The starting design was an 84-residue minibinder that laid three strands and a loop across a largely beta-sheet surface of its target, a PPOX class putative F420-dependent enzyme from the Terrabacteria group.

Target sequence: MMSEAVRAFLNEPRFAVLATIGADGAPHQSVMWYELRGNTIMMNTSEGRVKSANLRRDPRVSICVEDGYRYVTITGRAELVDDQEIAQADIAALAHRYHDPETAERQVAEFRRQKRITLHISIDRVSAHGF

Starting binder sequence: MKLKIEIEDGTIELNIKDEKGGLHNEAFPVKKDGKPYVIFATYIIKDDKVYISFLIKDEEGNTSDLDVTIDKKDVEKTKVELEI

The predicted pose of the binder on its target:
């Protein structure tokens, strides 16, 4: 399914661009933290964002991850997980993935004051360029 | 079908596949005045129109965007200009 080279690329804490489908049919893009978990991509957001509203309407997504030389594109579908125990654990995991422990813990404290949503994103198609 | 995208330092081509309902994307590393940028192009075809979002990211992570809607029959005769 996914090559070892692409898996290694995605296992680094890079930044992803997530695309969702807006109410008018136009895509909406935003920069996201992510984590590859087995054969899915995990992301996390909050309620009230354009992306969360879009995904409740239409679960189709695209994801692009790049390092300035290579890029990987993924198409898939997002399942939204509103369970706060899961969503809070997931945003905490992302914060520690992308920041030093002290900064991550400050962010985790702030996230606990928010209602979070975990995205479980299927990897339906993968395309790699520059590998 | 191919959409031509003009930037100051060249032209890139977005290869648009005429597939129902799919959300598609591509990334284009480019340079302006020696500085690196990445253009993320995401599109979907709905009815007879192509809806495209361009997100331009600089080396510091700052972003800007442009949304374009093109009739499917006009894609190959349309040139989109992106300012970076």
């Amino acid at each position: 399914m996914m090559s070892e080279a692409v898996r290694a690329f995605l296992n680094e804490p890079r930044f992803a661009v997530l695309a969702t489908i807006g109410a008018d049919g136009a895509p909406h893009q935003s920069v996201m933290w992510y984590e590859l978990r087995g054969n899915t991509i995990m992301m996390n957001t909050s309620e009230g964002r354009v992306k969360s509203a879009n995904l409740r309407r239409d679960p189709r997504v695209s994801i692009c991850v790049e390092d300035g030389y290579r890029y990987v594109t993924i198409t898939g579908r997002a399942e939204l997980v509103d369970d706060q125990e899961i969503a809070q654990a997931d945003i905490a995991a992302l914060a520690h993935r992308y920041h030093d422990p002290e900064t991550a813990e400050r962010q985790v404290a702030e996230f606990r004051r928010q209602k979070r949503i975990t995205l479980h994103i299927s990897i339906d198609r993968v395309s790699a360029h520059g590998f | 079908m191919k959409l031509k995208i003009e930037i100051e330092d060249g032209t890139i081509e977005l290869n648009i596949k005429d597939e129902k309902g799919g959300l598609h994307n591509e990334a284009f590393p480019v340079k302006k005045d020696g500085k690196p940028y990445v253009i993320f192009a995401t599109y979907i075809i709905k009815d007879d129109k192509v809806y495209i979002s361009f997100l331009i990211k600089d080396e510091e992570g700052n972003t800007s965007d442009l949304d374009v809607t093109i009739d499917k029959k006009d894609v190959e005769k349309t040139k989109v200009e992106l300012e970076i």

Every structure and binding outcome described here was predicted by computation, and none was measured.

The binder's loop set Leu23 against target Ala19, Thr20, Ile21, Pro27, Val61 and Ser62. On binder strand 3, Asn25 hydrogen bonded to target Ser62. Strand 4 placed Phe40 on target Val17, Cys64 and Glu66, while binder Phe40, Thr42, Ser53 and Leu55 gathered around target Gln29. Binder Lys57 added a salt bridge to target Glu66. Each step made one mutation in the best design so far, which I call the baseline.

Step 1 was I7V, and the design ranked far lower than the baseline. Binder position 7 lay on strand 1, where neither isoleucine nor valine made steady contact with the target, so the contacts did not explain the loss. Valine is one carbon smaller and may have loosened the binder's own packing. Ile7 stayed.

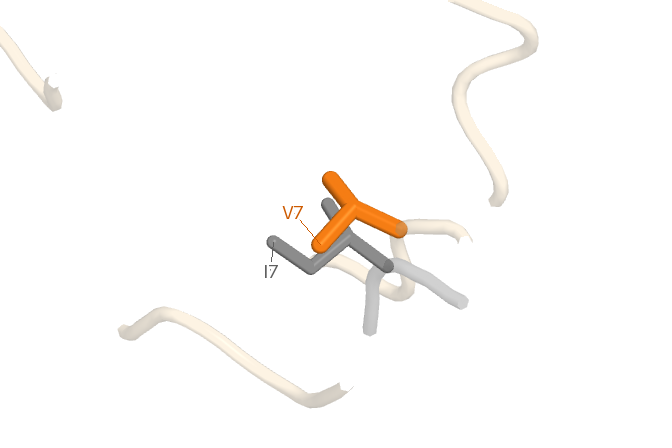
Binder mutation I7V, with the old side chain in gray and the new one in orange; target residues are blue in the close-ups, but none is near enough to be drawn here. The close-ups each come from a single predicted structure, whose polar contacts are dashed; the text follows the consensus of the predictions, so the two can differ.

Step 2, P29R, left predicted affinity about where it was. On binder strand 3, Pro29 had only grazed target Gly68. Arginine rested against that loop residue and hydrogen bonded to its backbone. Holding a long, flexible side chain in place has a cost, which may have cancelled the value of the bond. The baseline kept its proline.

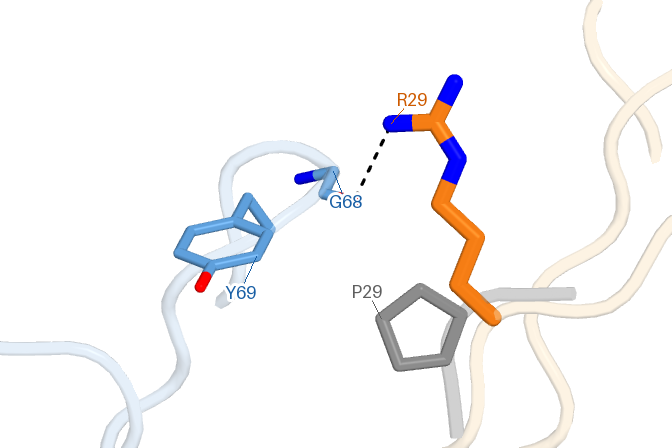
Binder mutation P29R beside target Gly68 and Tyr69.

With A27L in step 3, predicted affinity fell. Binder Ala27, also on strand 3, had sat against target Tyr71. Leucine kept that contact and reached target Cys64 and Glu66, while binder Leu23 lost its contact with target Ser62. Binder Phe40 already covered both of the new partners, so the larger side chain may have crowded an occupied patch. Alanine was retained.

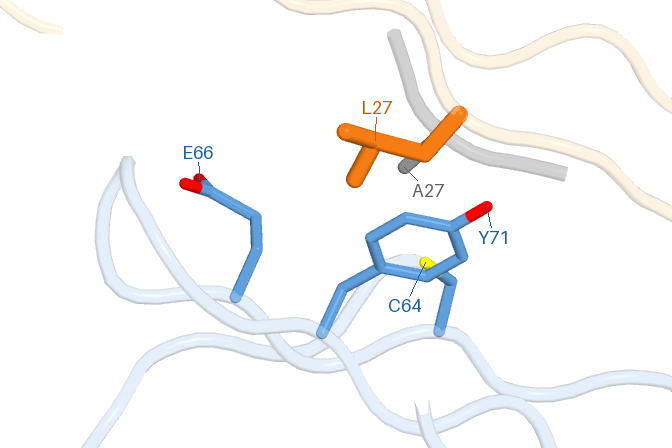
Binder mutation A27L with target Cys64, Glu66 and Tyr71.

Step 4 introduced S53M and scored far below the baseline. On binder strand 5, Ser53 had touched target Pro27 and Gln29, hydrogen bonding to the latter through both backbone and side chain. Methionine kept the backbone bond and reached target His28, but lost the side-chain bond. Binder Asn25 also let go of target Ser62 and Thr73, and binder Tyr51 of target Gly25. Losses this widespread suggested that the extra bulk disturbed the seating of the whole sheet. The mutation was dropped.

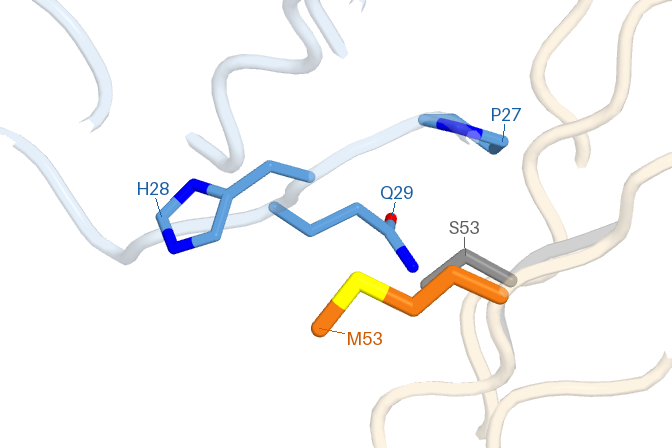
Binder mutation S53M with target Pro27, His28 and Gln29.

N25H, in step 5, made the design more likely to bind, by the model. Binder Asn25 had hydrogen bonded to target Ser62 and the Ile63 backbone, and had leaned on target Thr73. Histidine bonded to target Ser62 and Gln29 and lay against Val17, Ala19, Ser62, Cys64 and Thr73. Covering more of this partly nonpolar patch while keeping a polar anchor plausibly outweighed the hydrogen bonds lost elsewhere, from binder Gly21 to target Arg60 and from binder Thr42 to target Gln29. This design became the baseline.

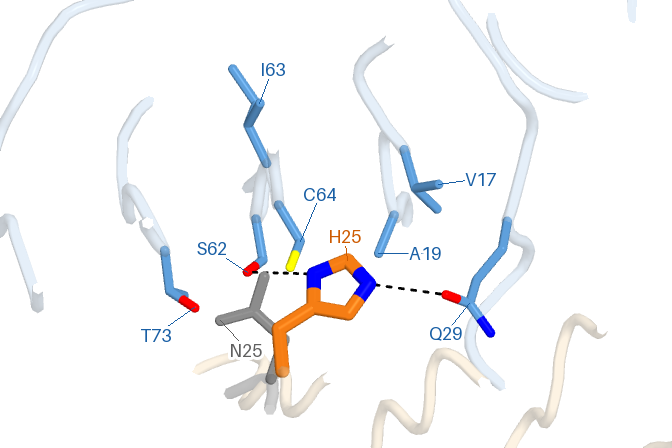
Binder mutation N25H among target Val17, Ala19, Gln29, Ser62, Ile63, Cys64 and Thr73.

Step 6 tried L55F, which ranked lower than the baseline. On binder strand 5, Leu55 had rested on target Gln29. Phenylalanine spread to target Val17, Ser30 and Val31 as well, and binder Ile44 gained contact with target Pro27. The added contacts did not account for the decline, though a rigid ring may have fitted less comfortably beside the glutamine. Leucine remained.

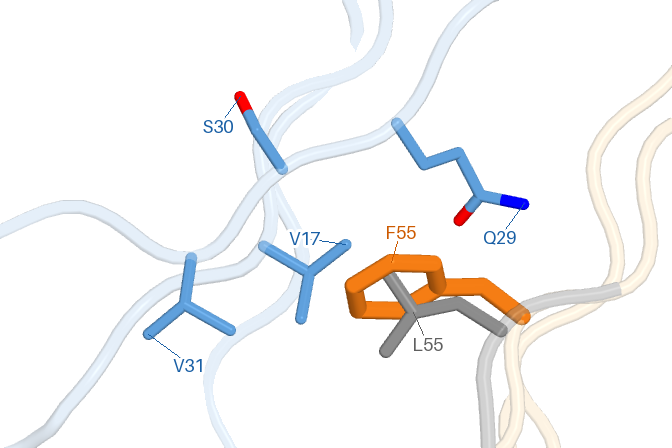
Binder mutation L55F with target Val17, Gln29, Ser30 and Val31.

Step 7 put L55S at the same position, and predicted affinity fell sharply. Serine hardly reached target Gln29. Other contacts appeared, including a salt bridge from binder Glu19 to target Arg125 and the backbone bond from binder Gly21 to target Arg60, but they evidently did not compensate. Together with L55F, this suggested that the site suited a medium-sized aliphatic side chain, and Leu55 was kept.

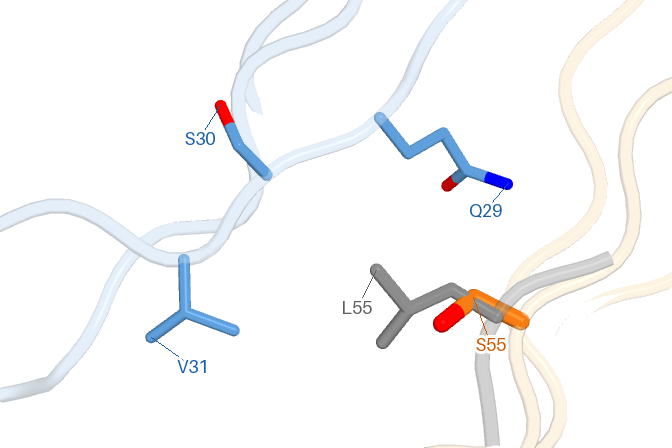
Binder mutation L55S with target Gln29, Ser30 and Val31.

After K57F in step 8, the model rated the design far less likely to bind. Lys57, on binder strand 5, had paired with target Glu66, whereas phenylalanine found no steady partner. Binder Gly21 regained its bond to target Arg60 and binder Leu55 reached target Val17, but trading a complementary charge for an unengaged hydrophobic ring probably mattered more. The lysine stayed.

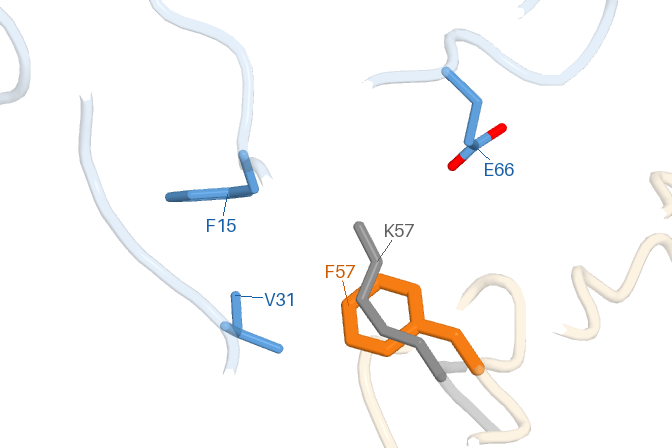
Binder mutation K57F with target Phe15, Val31 and Glu66.

Step 9 was H25T, and predicted affinity rose. Threonine gave up much of the histidine's reach, including its bond to target Gln29, but kept the hydrogen bond to target Ser62 and the contact with Cys64, and made a backbone bond to target Thr73. Around it, binder Glu26 bonded to target Tyr71, binder Thr42 recovered its bond to target Gln29, and binder Ile44 met target Pro27. Threonine is compact and favors strands, so it may have let its neighbors settle more closely. Like histidine, and unlike the original asparagine, it combined the Ser62 bond with packing against Cys64. Thr25 was carried forward.

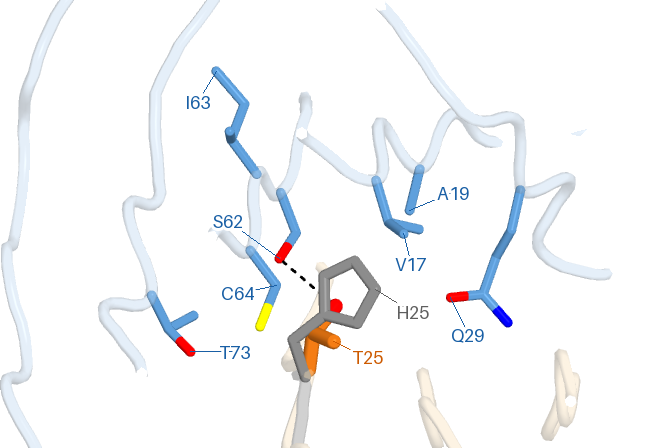
Binder mutation H25T among target Val17, Ala19, Gln29, Ser62, Ile63, Cys64 and Thr73.

Step 10 repeated P29R on the Thr25 baseline and scored about level with it. Where proline had only brushed target Gly68, arginine again lay against it and bonded to its backbone, now adding a salt bridge to target Glu66. Binder Leu55 also reached target Val17. With binder Lys57 already available to that glutamate, another positive charge may have had little to add. The mutation was not kept.

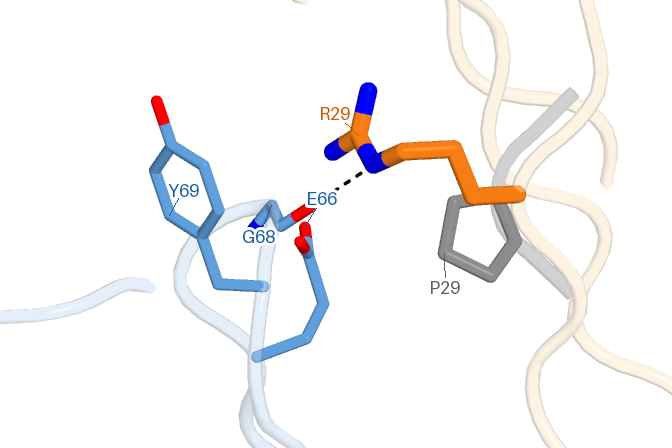
Binder mutation P29R with target Glu66, Gly68 and Tyr69.

In step 11, G22V ranked higher than the baseline. In the binder's loop, Gly22 had made glancing contact with target Arg60, and valine was just as lightly engaged with target Thr75 and Arg125. Binder Leu55 gained target Val17, while binder Thr25 lost its backbone bond to target Thr73 and binder Ser53 its packing against target Gln29. These shifts offered no clear explanation. Replacing a flexible glycine may have steadied the loop that presents Leu23. Val22 joined the baseline.

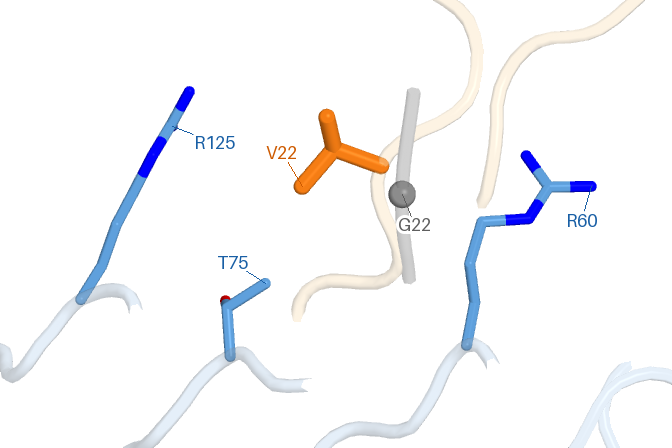
Binder mutation G22V with target Arg60, Thr75 and Arg125.

E26Q, in step 12, made no appreciable difference to predicted affinity. Glu26 on binder strand 3 had hydrogen bonded to target Tyr71, which glutamine only skimmed. A backbone bond that the baseline made from binder Thr25 to target Ser62 also disappeared. Neither bond seemed to contribute much, and Glu26 was left in place.

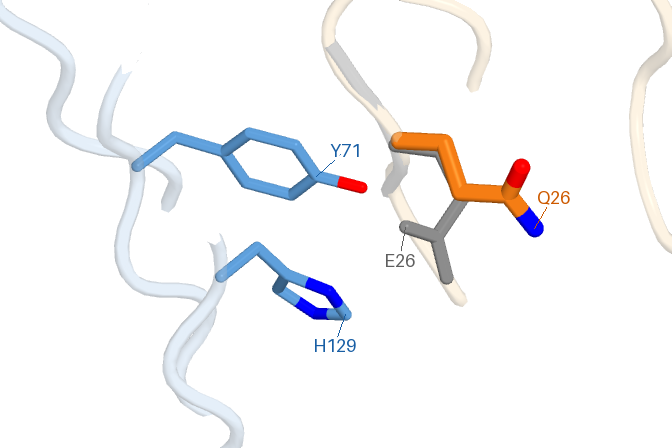
Binder mutation E26Q with target Tyr71 and His129.

Step 13 made F40L, and the design was about as likely to bind as before, by the model. On binder strand 4, leucine preserved the contacts with target Val17 and Cys64 and the backbone bond to target Gln29, but no longer reached Glu66. Binder Ser53 lost its side-chain bond to target Gln29, and binder Thr25 its backbone bond to target Ser62. Hydrophobic cover apparently mattered more here than an aromatic ring. The baseline retained Phe40.

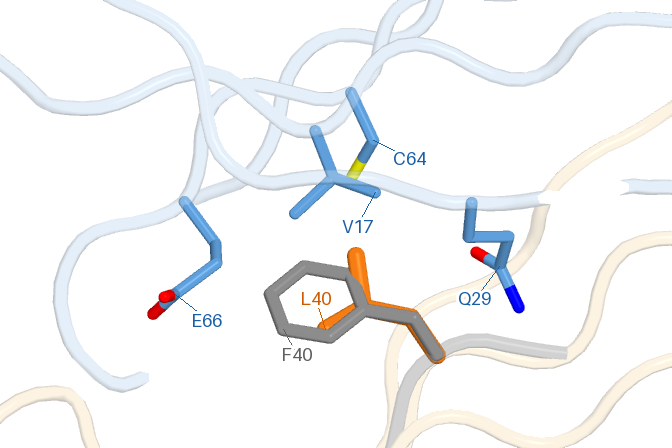
Binder mutation F40L with target Val17, Gln29, Cys64 and Glu66.

Step 14, S53A, ranked alongside the baseline. Alanine lacked serine's side-chain bond to target Gln29, but kept the backbone bond and fitted against target Pro27 and Gln29. Binder Thr25 again lost its backbone bond to target Ser62. Since the hydroxyl appeared dispensable, the earlier drop with methionine was more plausibly a matter of size. Ser53 stayed.

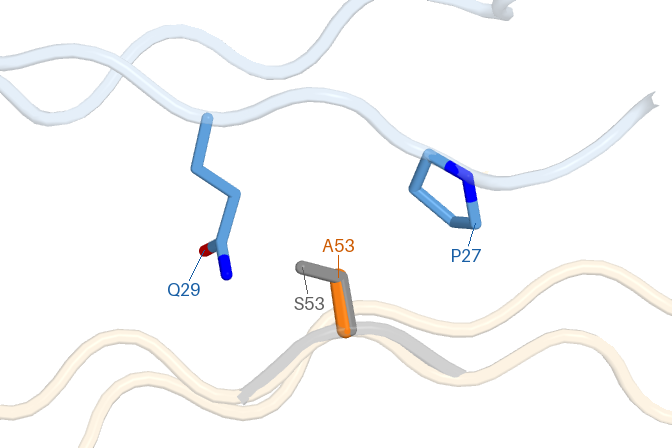
Binder mutation S53A with target Pro27 and Gln29.

Predicted affinity held steady with E19D in step 15. Glutamate and aspartate at this binder loop position both formed a salt bridge with target Arg125, so the loop and the long arginine presumably absorbed the difference in reach. Glu19 was retained.

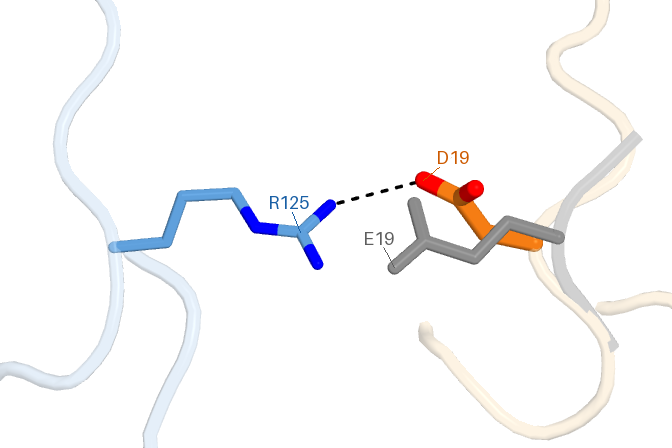
Binder mutation E19D with target Arg125.

Step 16 was V38K, which scored below the baseline. Val38 on binder strand 4 had rested against target Glu66. Lysine kept that contact, formed a salt bridge with it and reached target Gly68, so the contacts alone did not explain the result. Losing a strand-favoring valine, or placing another positive charge near binder Lys57, may have cost more than the bridge returned. The mutation was discarded.

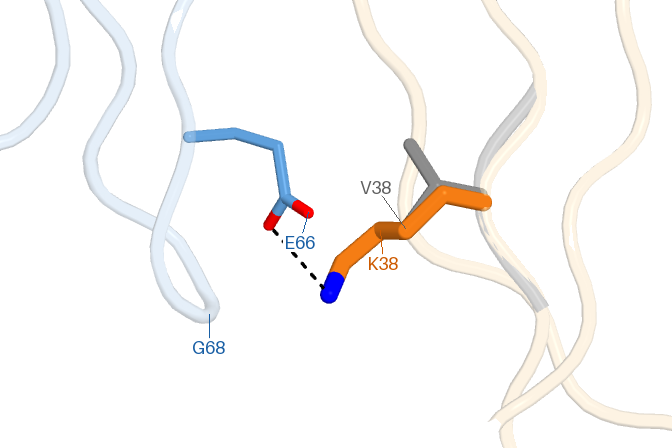
Binder mutation V38K with target Glu66 and Gly68.

The best design overall was the one from step 11, carrying G22V/N25T relative to the start. It ranked far higher than the starting design, and its interface was predicted with confidence.

Final binder sequence: MKLKIEIEDGTIELNIKDEKGVLHTEAFPVKKDGKPYVIFATYIIKDDKVYISFLIKDEEGNTSDLDVTIDKKDVEKTKVELEI

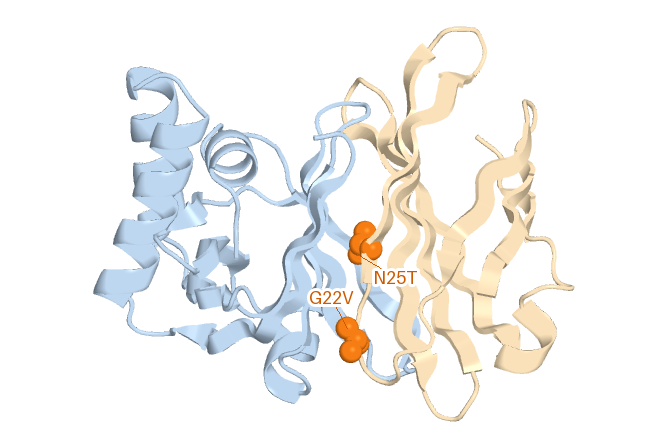
The whole final complex, with the target in pale blue, the binder in pale orange and the side chains that differ from the start as orange spheres.

For this target, the predictions favored a closely seated sheet with compact side chains at its center. Binder position 25 did best as threonine, bonding to target Ser62 and touching Cys64. Around target Gln29, binder Thr42 supplied a hydrogen bond, position 53 suited a small serine or alanine, and position 55 preferred leucine. Either phenylalanine or leucine at binder position 40 covered target Val17 and Cys64. Binder Leu23, never itself varied, lay across the patch around target Ile21 and Pro27, and valine was favored over glycine just before it. Among the charged positions, the models supported keeping binder Lys57 and accepted either acidic residue at binder position 19, opposite target Arg125.

The predictions disfavored extra bulk at binder positions 27, 53 and 55, serine at 55, phenylalanine at 57, lysine at 38, and trimming Ile7 away from the interface. Extra contacts with target Glu66 and Gly68 brought no gain in predicted affinity, so the fit of the central strands and the Leu23 loop appeared to count for more than reaching additional target residues.